# Designing a minibinder against a HicB-like antitoxin domain

Target, a HicB-like antitoxin domain protein from Gammaproteobacteria: MFDYPVTLETDADTNTVVAGFPDFPFCHSVGDDEDEALLSAVDALETALSFYVEERRPLPVPSPAAGRPTVRPSALECAKLGVYQAMTEQGVRKAELARRLGWHLPQVDRLLDLNHASRFDQIEAAARALGCTIEVRVASFAHGPGSRQIA

Starting binder, a 92-residue minibinder: MSREEIIEELFEKFEEFFEEAKEYLRENASDDEKVLYSVRVKIGDEEYILALIIPFKKKTYKFALLAFSESGKPFLMVVVNEDPELFLKVLR

Predicted complex (target, then binder):
Amino acid sequence: MFDYPVTLETDADTNTVVAGFPDFPFCHSVGDDEDEALLSAVDALETALSFYVEERRPLPVPSPAAGRPTVRPSALECAKLGVYQAMTEQGVRKAELARRLGWHLPQVDRLLDLNHASRFDQIEAAARALGCTIEVRVASFAHGPGSRQIA
Amino acid sequence: MSREEIIEELFEKFEEFFEEAKEYLRENASDDEKVLYSVRVKIGDEEYILALIIPFKKKTYKFALLAFSESGKPFLMVVVNEDPELFLKVLR
Repeated sequence: MFDYPVTLETDADTNTVVAGFPDFPFCHSVGDDEDEALLSAVDALETALSFYVEERRPLPVPSPAAGRPTVRPSALECAKLGVYQAMTEQGVRKAELARRLGWHLPQVDRLLDLNHASRFDQIEAAARALGCTIEVRVASFAHGPGSRQIA
Repeated sequence: MSREEIIEELFEKFEEFFEEAKEYLRENASDDEKVLYSVRVKIGDEEYILALIIPFKKKTYKFALLAFSESGKPFLMVVVNEDPELFLKVLR
């Protein structure tokens, strides 16, 4: 899963909140309150992860939450990152995946481009070609106290 | 230099950079590029690239201030919603 812990620090003078990522020391977001900072943290996380995919680096393993809030990419990005992670774990390169799917290489490039809004059926096909399935769960958010995770 | 010392110097450079970026964009408005404005700065013995970017094209009301080392690896990235000047006030 791609749930990464976030640290939050509030400037008492301005009530501005800074979010940081223990797993990405360079990565931060800022908001006028915790909710805005956490919402922007999703964008920051997706951008940070995109650098790893572009450089073909293994994705950082999320640190334990340890009571901290966590953020995750959008569901679409999580699916695309899952395919990328399966490729990395199996040593499957883009050309081999394209061959398995009967795709041209640029179609795989777009699949791995987190800025590209890939079709879900293409993501599913790629997952199947790697021997994987995608599980989709739609669940109600908890409405009680402590609902600080952006899922 | 330590990471903390480099960040302190980057902070000083960001204030000047942001004013330059605003002036440049006032004259050269462009919303079709991910990198809106960038400069090179020297901190200690190394150069850094300071950039103002749009982190994802589909989220045009968000900005990221980004410092890359010479190797091109991100050194500092801050994503803000709608007000890049907020970044300068909080990182102090």

HicB antitoxins typically neutralize a partner toxin, HicA. The binder docked against one strand of the target, F26 to G31, and the neighboring helix, where L39, S40, D43, A44, T47, A48 and F51 lined the surface. N115, in a loop, added a further contact.

In the starting model, the binder's strand 4 paired with the target strand through the backbones of M77 and V79. M77 also packed against F26, C27, A44, T47, A48 and F51. L66 and P74 met F51, K62 formed a salt bridge with D43, K59 formed one with E46, and F56 packed on N115. From helix 2, L86 and V90 covered V30.

Structures and outcomes alike were computed with a prediction model, and no experiment has confirmed any of them. Each trial was compared with the best design so far, called the reference.

## Trial 1: F75L/V79T

Both swaps fell in strand 4. F75 only grazed the target's F26, while V79 paired with the backbones of H28 and V30 and packed on S29 and A44.

If F75L/V79T is tested, it should come out about level with the reference, which was kept. T79 held both backbone bonds and S29 but lost A44; L75 still only grazed F26. New hydrogen bonds from T60 and N81 to S40 may have offset the lost packing.

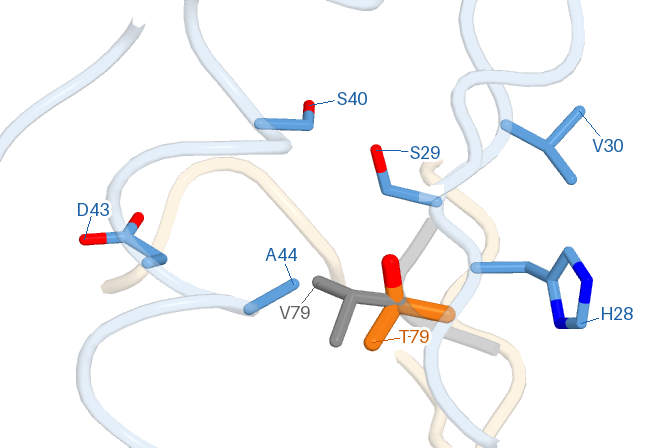
Close-up of V79T, with the old side chain gray, the new one orange, and the target's H28, S29, V30, S40, D43 and A44 blue. Only one of the repeated predictions is pictured each time, with dashes for its possible hydrogen bonds; the text follows the consensus of the predictions, so the two can differ.

## Trial 2: F75D

This swap put an acid at position 75, where the phenylalanine had lightly touched the target's F26.

F75D, applied to this binder, is predicted to yield a far looser binder of the target, so the reference stayed. The model gave no reliable placement, leaving no new contacts to read. A likely reason is that a charged side chain is poorly suited to a spot beside a phenylalanine, though so light a contact doesn't fully explain so large a drop.

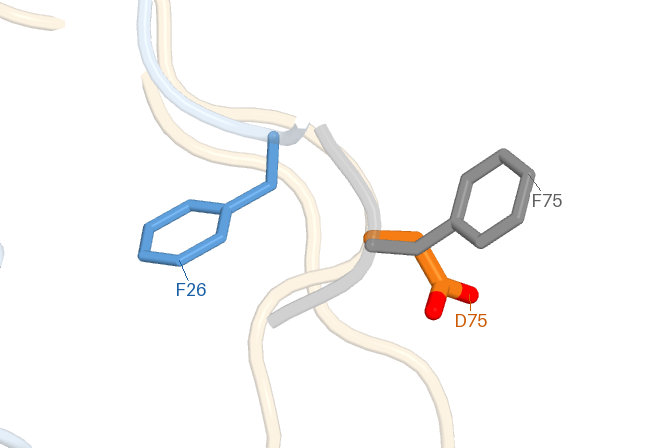
Close-up of F75D beside the target's F26.

## Trial 3: L66D

L66, in strand 3, packed on the target's F51. The swap replaced its greasy side chain with a negatively charged one.

For the L66D variant, binding to the target probably deteriorates severely, and the reference was unchanged. Again the predicted pose was too uncertain to interpret. The plausible cause is the loss of a hydrophobic partner for F51, with a charge left in its place.

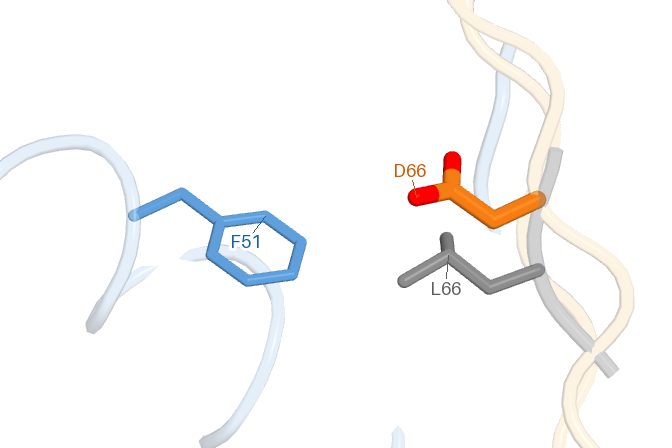
Close-up of L66D, laid onto the earlier design's pose, with the target's F51.

## Trial 4: P74W/V79Y

P74, in the loop before strand 4, packed on F26 and F51. V79 contributed its two backbone bonds and its packing on S29 and A44. Both swaps brought in large aromatic side chains.

If P74W/V79Y is tested, it should come out far behind the reference, which remained in place. No trustworthy docked arrangement emerged. Added bulk at two packed positions is the likely problem, but the pair can't show which swap did more harm.

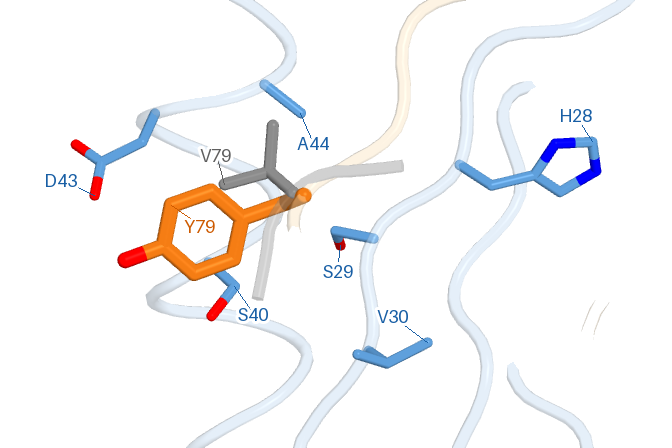
Close-up of V79Y with the target's H28, S29, V30, S40, D43 and A44.

## Trial 5: V79Q

Here position 79 was changed alone, from valine to the longer, polar glutamine, at the same site facing S29 and A44.

V79Q, applied to this binder, is predicted to yield a binder of the target roughly equivalent to the reference, and it was not carried forward. Q79 kept its backbone bonds to H28 and V30 and packed on D43 and A44. N81 gained a hydrogen bond to S40, while M77 lost its packing on F26. The preserved strand pairing probably explains the tolerance.

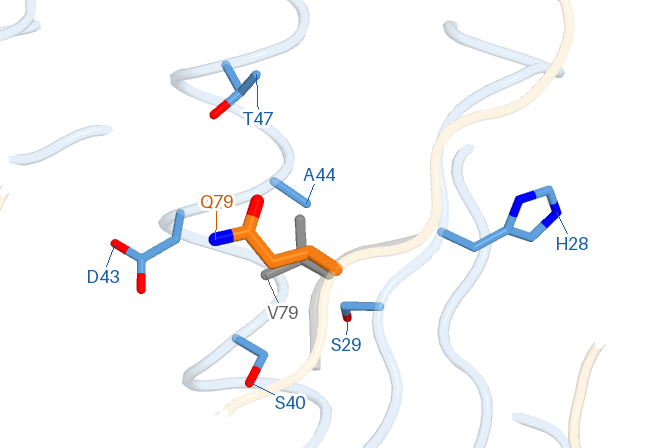
Close-up of V79Q with the target's H28, S29, S40, D43, A44 and T47.

## Trial 6: F75L/N81R

F75L returned with a new partner. N81, at the end of strand 4, had only brushed V30, E36 and S40.

For the F75L/N81R variant, binding to the target probably improves, and it became the new reference. R81 packed on L39 and S40, and its backbone hydrogen-bonded to S40. L75 still only grazed F26, while K57 gained a salt bridge with E77. The longer arginine plausibly covers more of the helix, but F75L's share is unknown.

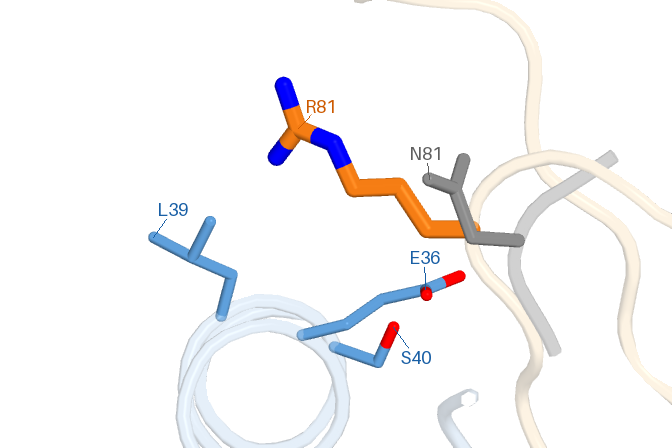
Close-up of N81R with the target's E36, L39 and S40.

## Trial 7: K62H/R81V

K62, in strand 3, packed on D43 and formed a salt bridge with it. The newly adopted R81 covered L39 and S40. One swap made position 62 histidine; the other made position 81 valine.

If K62H/R81V is tested, it should come out far behind the reference, which was retained. The model could not place this variant dependably. The pair weakens or removes positive charge near the acidic D43, a reasonable explanation that leaves the two effects unseparated.

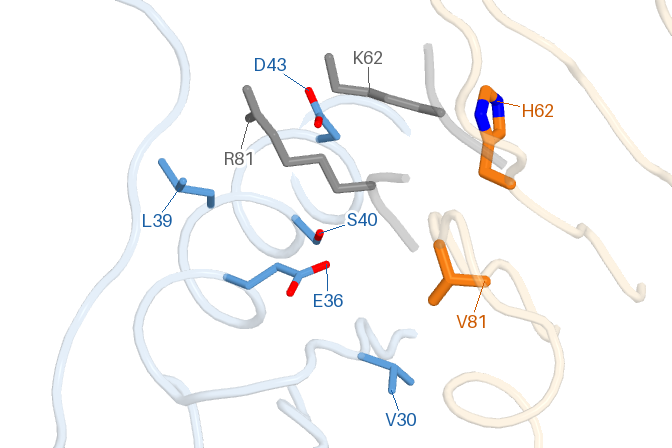
Close-up of R81V and K62H, laid onto the earlier design's pose, with the target's V30, E36, L39, S40 and D43.

## Trial 8: L86I

L86, in helix 2, packed on V30 and G31. Isoleucine is equally greasy but branches closer to the backbone.

L86I, applied to this binder, is predicted to yield a looser binder of the target, so the reference stood. I86 packed on T16 instead of V30 and G31. T60 gained hydrogen bonds to D43, but K57 lost its salt bridge with E77, K89 lost T16, and E82 came near the like-charged D32. The altered side-chain shape probably fits this patch less well.

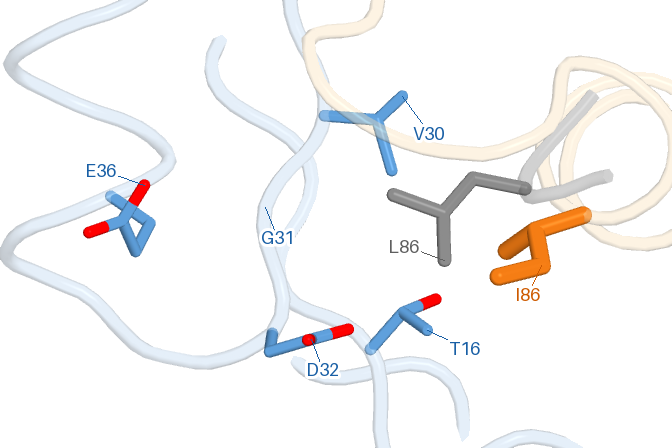
Close-up of L86I with the target's T16, V30, G31, D32 and E36.

## Trial 9: K59H

K59 sits in a loop. Its starting salt bridge with E46 was absent from the current reference, where it had no lasting contact with the target.

For the K59H variant, binding to the target probably persists almost unchanged, and the reference was kept. H59 just reached D43, and F56 packed on N115. With little contact to lose at position 59, a small effect is unsurprising.

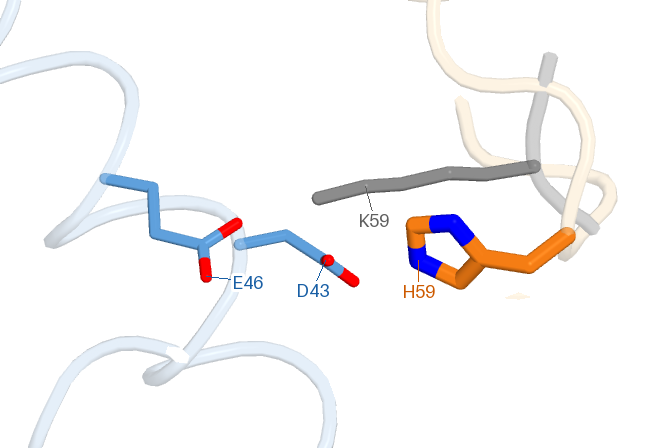
Close-up of K59H with the target's D43 and E46.

## Trial 10: L76Y/V78L

Both positions lie in strand 4. L76 skimmed F26 and H28; V78 skimmed H28 and V30. The swaps introduced an aromatic ring and a longer aliphatic chain.

If L76Y/V78L is tested, it should come out ahead of the reference, and it took over that role. Y76 packed on H28, and L78 on H28, S29 and V30. M77's backbone gained another hydrogen bond to H28, although K57 lost E77 and R81 lost L39. Larger side chains probably cover the target strand better, with the credit shared for now.

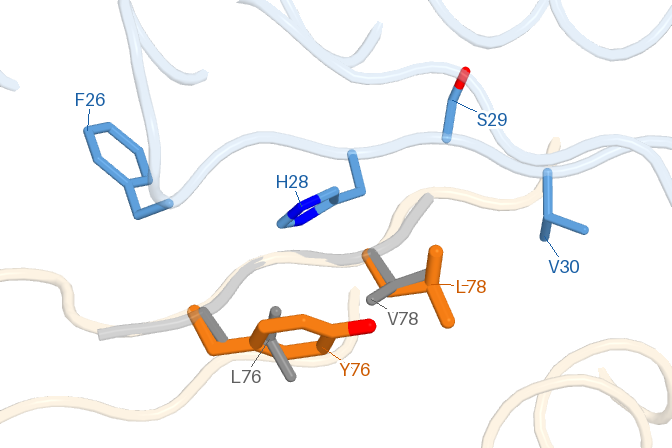
Close-up of V78L and L76Y with the target's F26, H28, S29 and V30.

## Trial 11: L78V

This swap restored valine at position 78 while keeping Y76, so it tested one half of the previous pair. L78 packed on H28, S29 and V30.

L78V, applied to this binder, is predicted to yield a looser binder of the target, and L78 stayed in the reference. V78 touched the same three residues, but L86 lost G31 and V90 lost V18; R81 regained L39. The smaller valine probably fills the space less well, which supports leucine's value beside Y76.

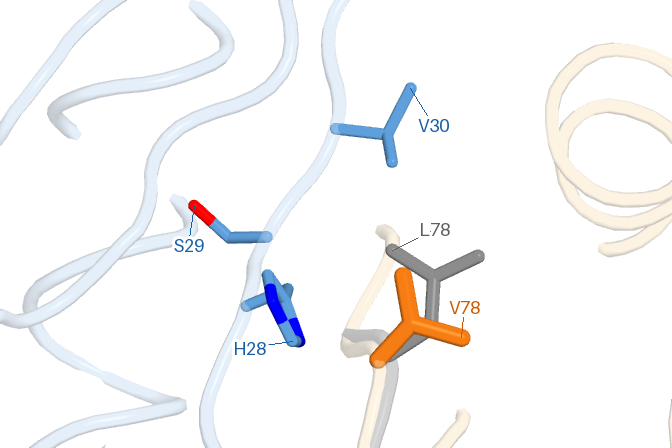
Close-up of L78V with the target's H28, S29 and V30.

## Trial 12: V79Q/K89E

V79 held the backbones of H28 and V30 and packed on A44. K89, in helix 2, packed on T14 and T16. The pair brought glutamine back to position 79 and reversed the charge at position 89.

For the V79Q/K89E variant, binding to the target probably deteriorates sharply, so the reference did not change. Q79 packed on S29, D43 and A44 but lost its backbone bond to V30, and E89 merely grazed T14. K57 gained salt bridges with E46 and E77, while R81's backbone lost S40. V79Q alone had been neutral in an earlier reference, so the charge reversal is a suspect, not a proven cause.

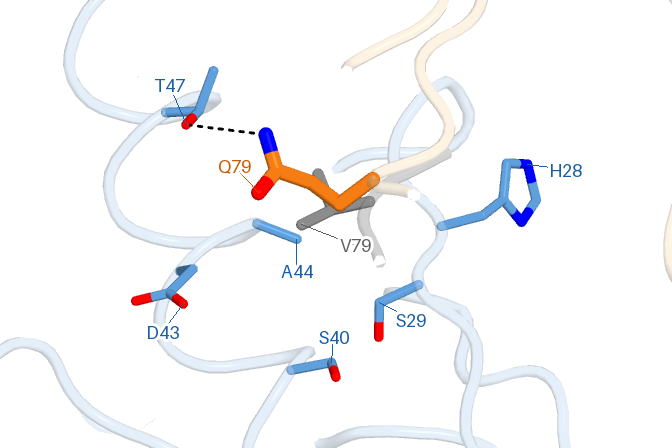
Close-up of V79Q with the target's H28, S29, S40, D43, A44 and T47.

## Trial 13: P55L

P55, in strand 2, had no steady contact with the target. Leucine offered a longer, flexible hydrophobic side chain.

If P55L is tested, it should come out ahead of the reference, and it was carried forward. L55 lightly touched N115. K57 recovered its salt bridge with E77, V79 packed on D43 and R81 on L39, while L78 lost S29 and V90 lost V18. These mixed shifts don't clearly explain the gain.

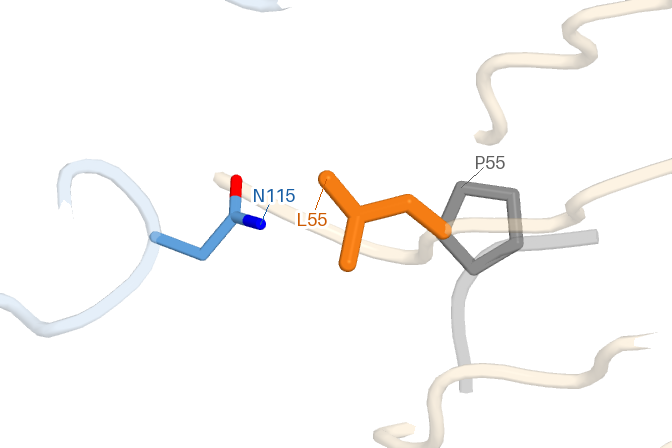
Close-up of P55L with the target's N115.

## Trial 14: S30V

S30 lies in a loop away from the interface and touched nothing on the target. The swap exchanged a small polar residue for a hydrophobic one.

S30V, applied to this binder, is predicted to yield a tighter binder of the target, and it became the reference. V30 of the binder made no lasting target contact either. Elsewhere, K89 exchanged its packing on T14 for a salt bridge with D32. Nothing in the contacts ties that change to position 30, so the cause remains open.

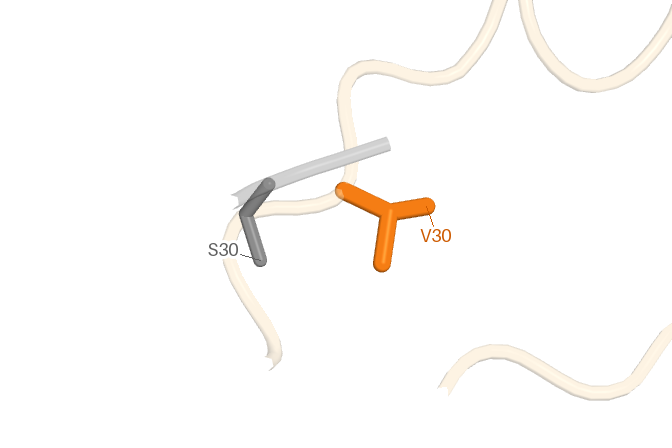
Close-up of S30V, with the old binder laid onto the new pose and no target residue near enough to be drawn.

## Trial 15: M77S/V79S

M77 packed on F26, C27, A44, T47, A48 and F51; V79 packed on D43 and A44. Both also carried the backbone pairing. Each was cut down to serine.

For the M77S/V79S variant, binding to the target probably deteriorates greatly, and the reference held. The strand pairing survived, but S77 packed only on F26 and S79 only on A44. L78 and L86 picked up some contacts, while K57 lost both E77 and L114. The likely reason is lost hydrophobic packing, most visibly at position 77, though the swaps were not separated.

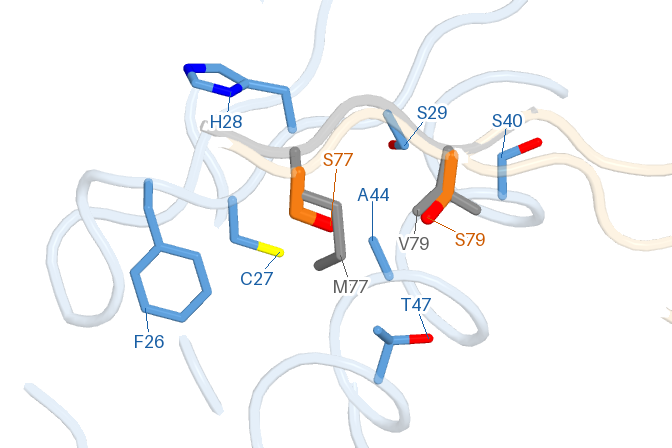
Close-up of M77S and V79S with the target's F26, C27, H28, S29, S40, A44 and T47.

## Trial 16: R26L

R26, in helix 1, had no steady contact with the target. The swap replaced its positive charge with a hydrophobic side chain.

If R26L is tested, it should come out behind the reference, which was kept. L26 also stayed clear of the target. R81 lost its side-chain hydrogen bond to the backbone of L39 and its packing on D43, while L78 gained S29 and V30. The contacts don't show how a change at position 26 caused this.

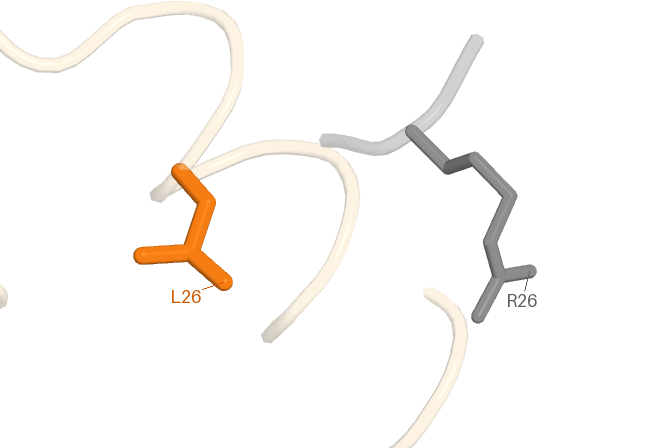
Close-up of R26L, with the old binder laid onto the new pose and no target residue near enough to be drawn.

## Trial 17: K57R

K57, in strand 2, formed a salt bridge with E77, hydrogen-bonded to the backbone of L114 and packed on N115. Arginine kept the positive charge on a larger head group.

K57R, applied to this binder, is predicted to yield a binder of the target about equivalent to the reference, so lysine was retained. R57 kept E77 and N115 but lost the bond to L114. The conserved charge probably accounts for the similar outcome.

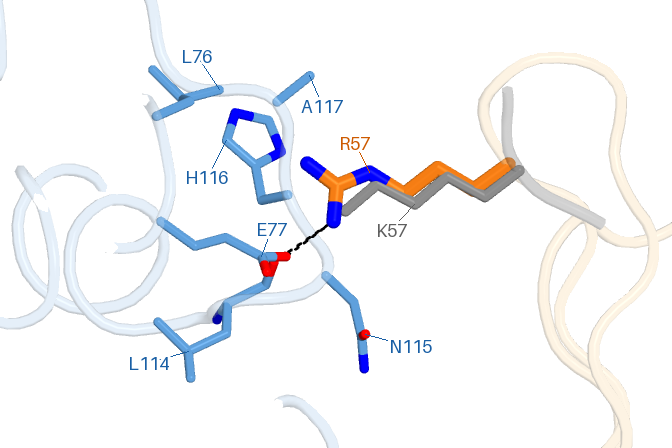
Close-up of K57R with the target's L76, E77, L114, N115, H116 and A117.

## The best design

The best design was the S30V variant from trial 14, carrying S30V, P55L, F75L, L76Y, V78L and N81R. It is predicted to bind far better than the starting design.

Final binder: MSREEIIEELFEKFEEFFEEAKEYLRENAVDDEKVLYSVRVKIGDEEYILALIILFKKKTYKFALLAFSESGKPLYMLVVREDPELFLKVLR

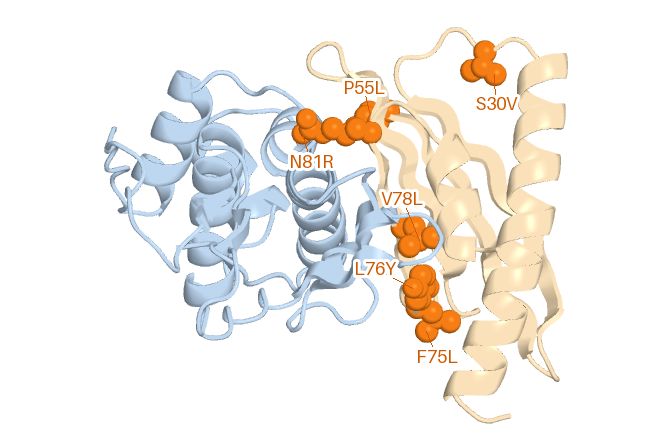
The whole final complex, with the target pale blue, the binder pale orange, and the side chains that differ from the start shown as orange spheres.

## What this target wants from a binder

The predictions favor a strand that pairs with the target's F26 to V30 and presents hydrophobic side chains to the neighboring helix. M77 is the broadest contact; cutting it to serine together with V79 was predicted to be very costly. Position 79 tolerated glutamine alone and threonine alongside F75L, but pairs containing tyrosine or serine there fared badly. Leucine is favored over valine at 78, beside a tyrosine at 76 whose own contribution was never isolated.

Around that strand, the predictions favor hydrophobic residues at 66 and 75, where aspartate was strongly disfavored, and leucine rather than isoleucine at 86. Proline at 74 packs well on F26 and F51; tryptophan failed there, but only in a pair.

Positive charge suits the acidic rim: lysine or arginine at 57 faces E77, while K62 and R81 lie by D43. Arginine at 81 arrived with F75L, and its removal was tested only with K62H, so its separate value is uncertain. The same caution applies to keeping K89 near D32, since its reversal to glutamate came with V79Q. Position 59 appears permissive.

Finally, leucine at 55, valine at 30 and arginine at 26 were each favored in single swaps, yet the contacts do not explain why. They are reminders that positions at or beyond the edge of an interface can matter to a prediction, and that such effects deserve particular caution until tested.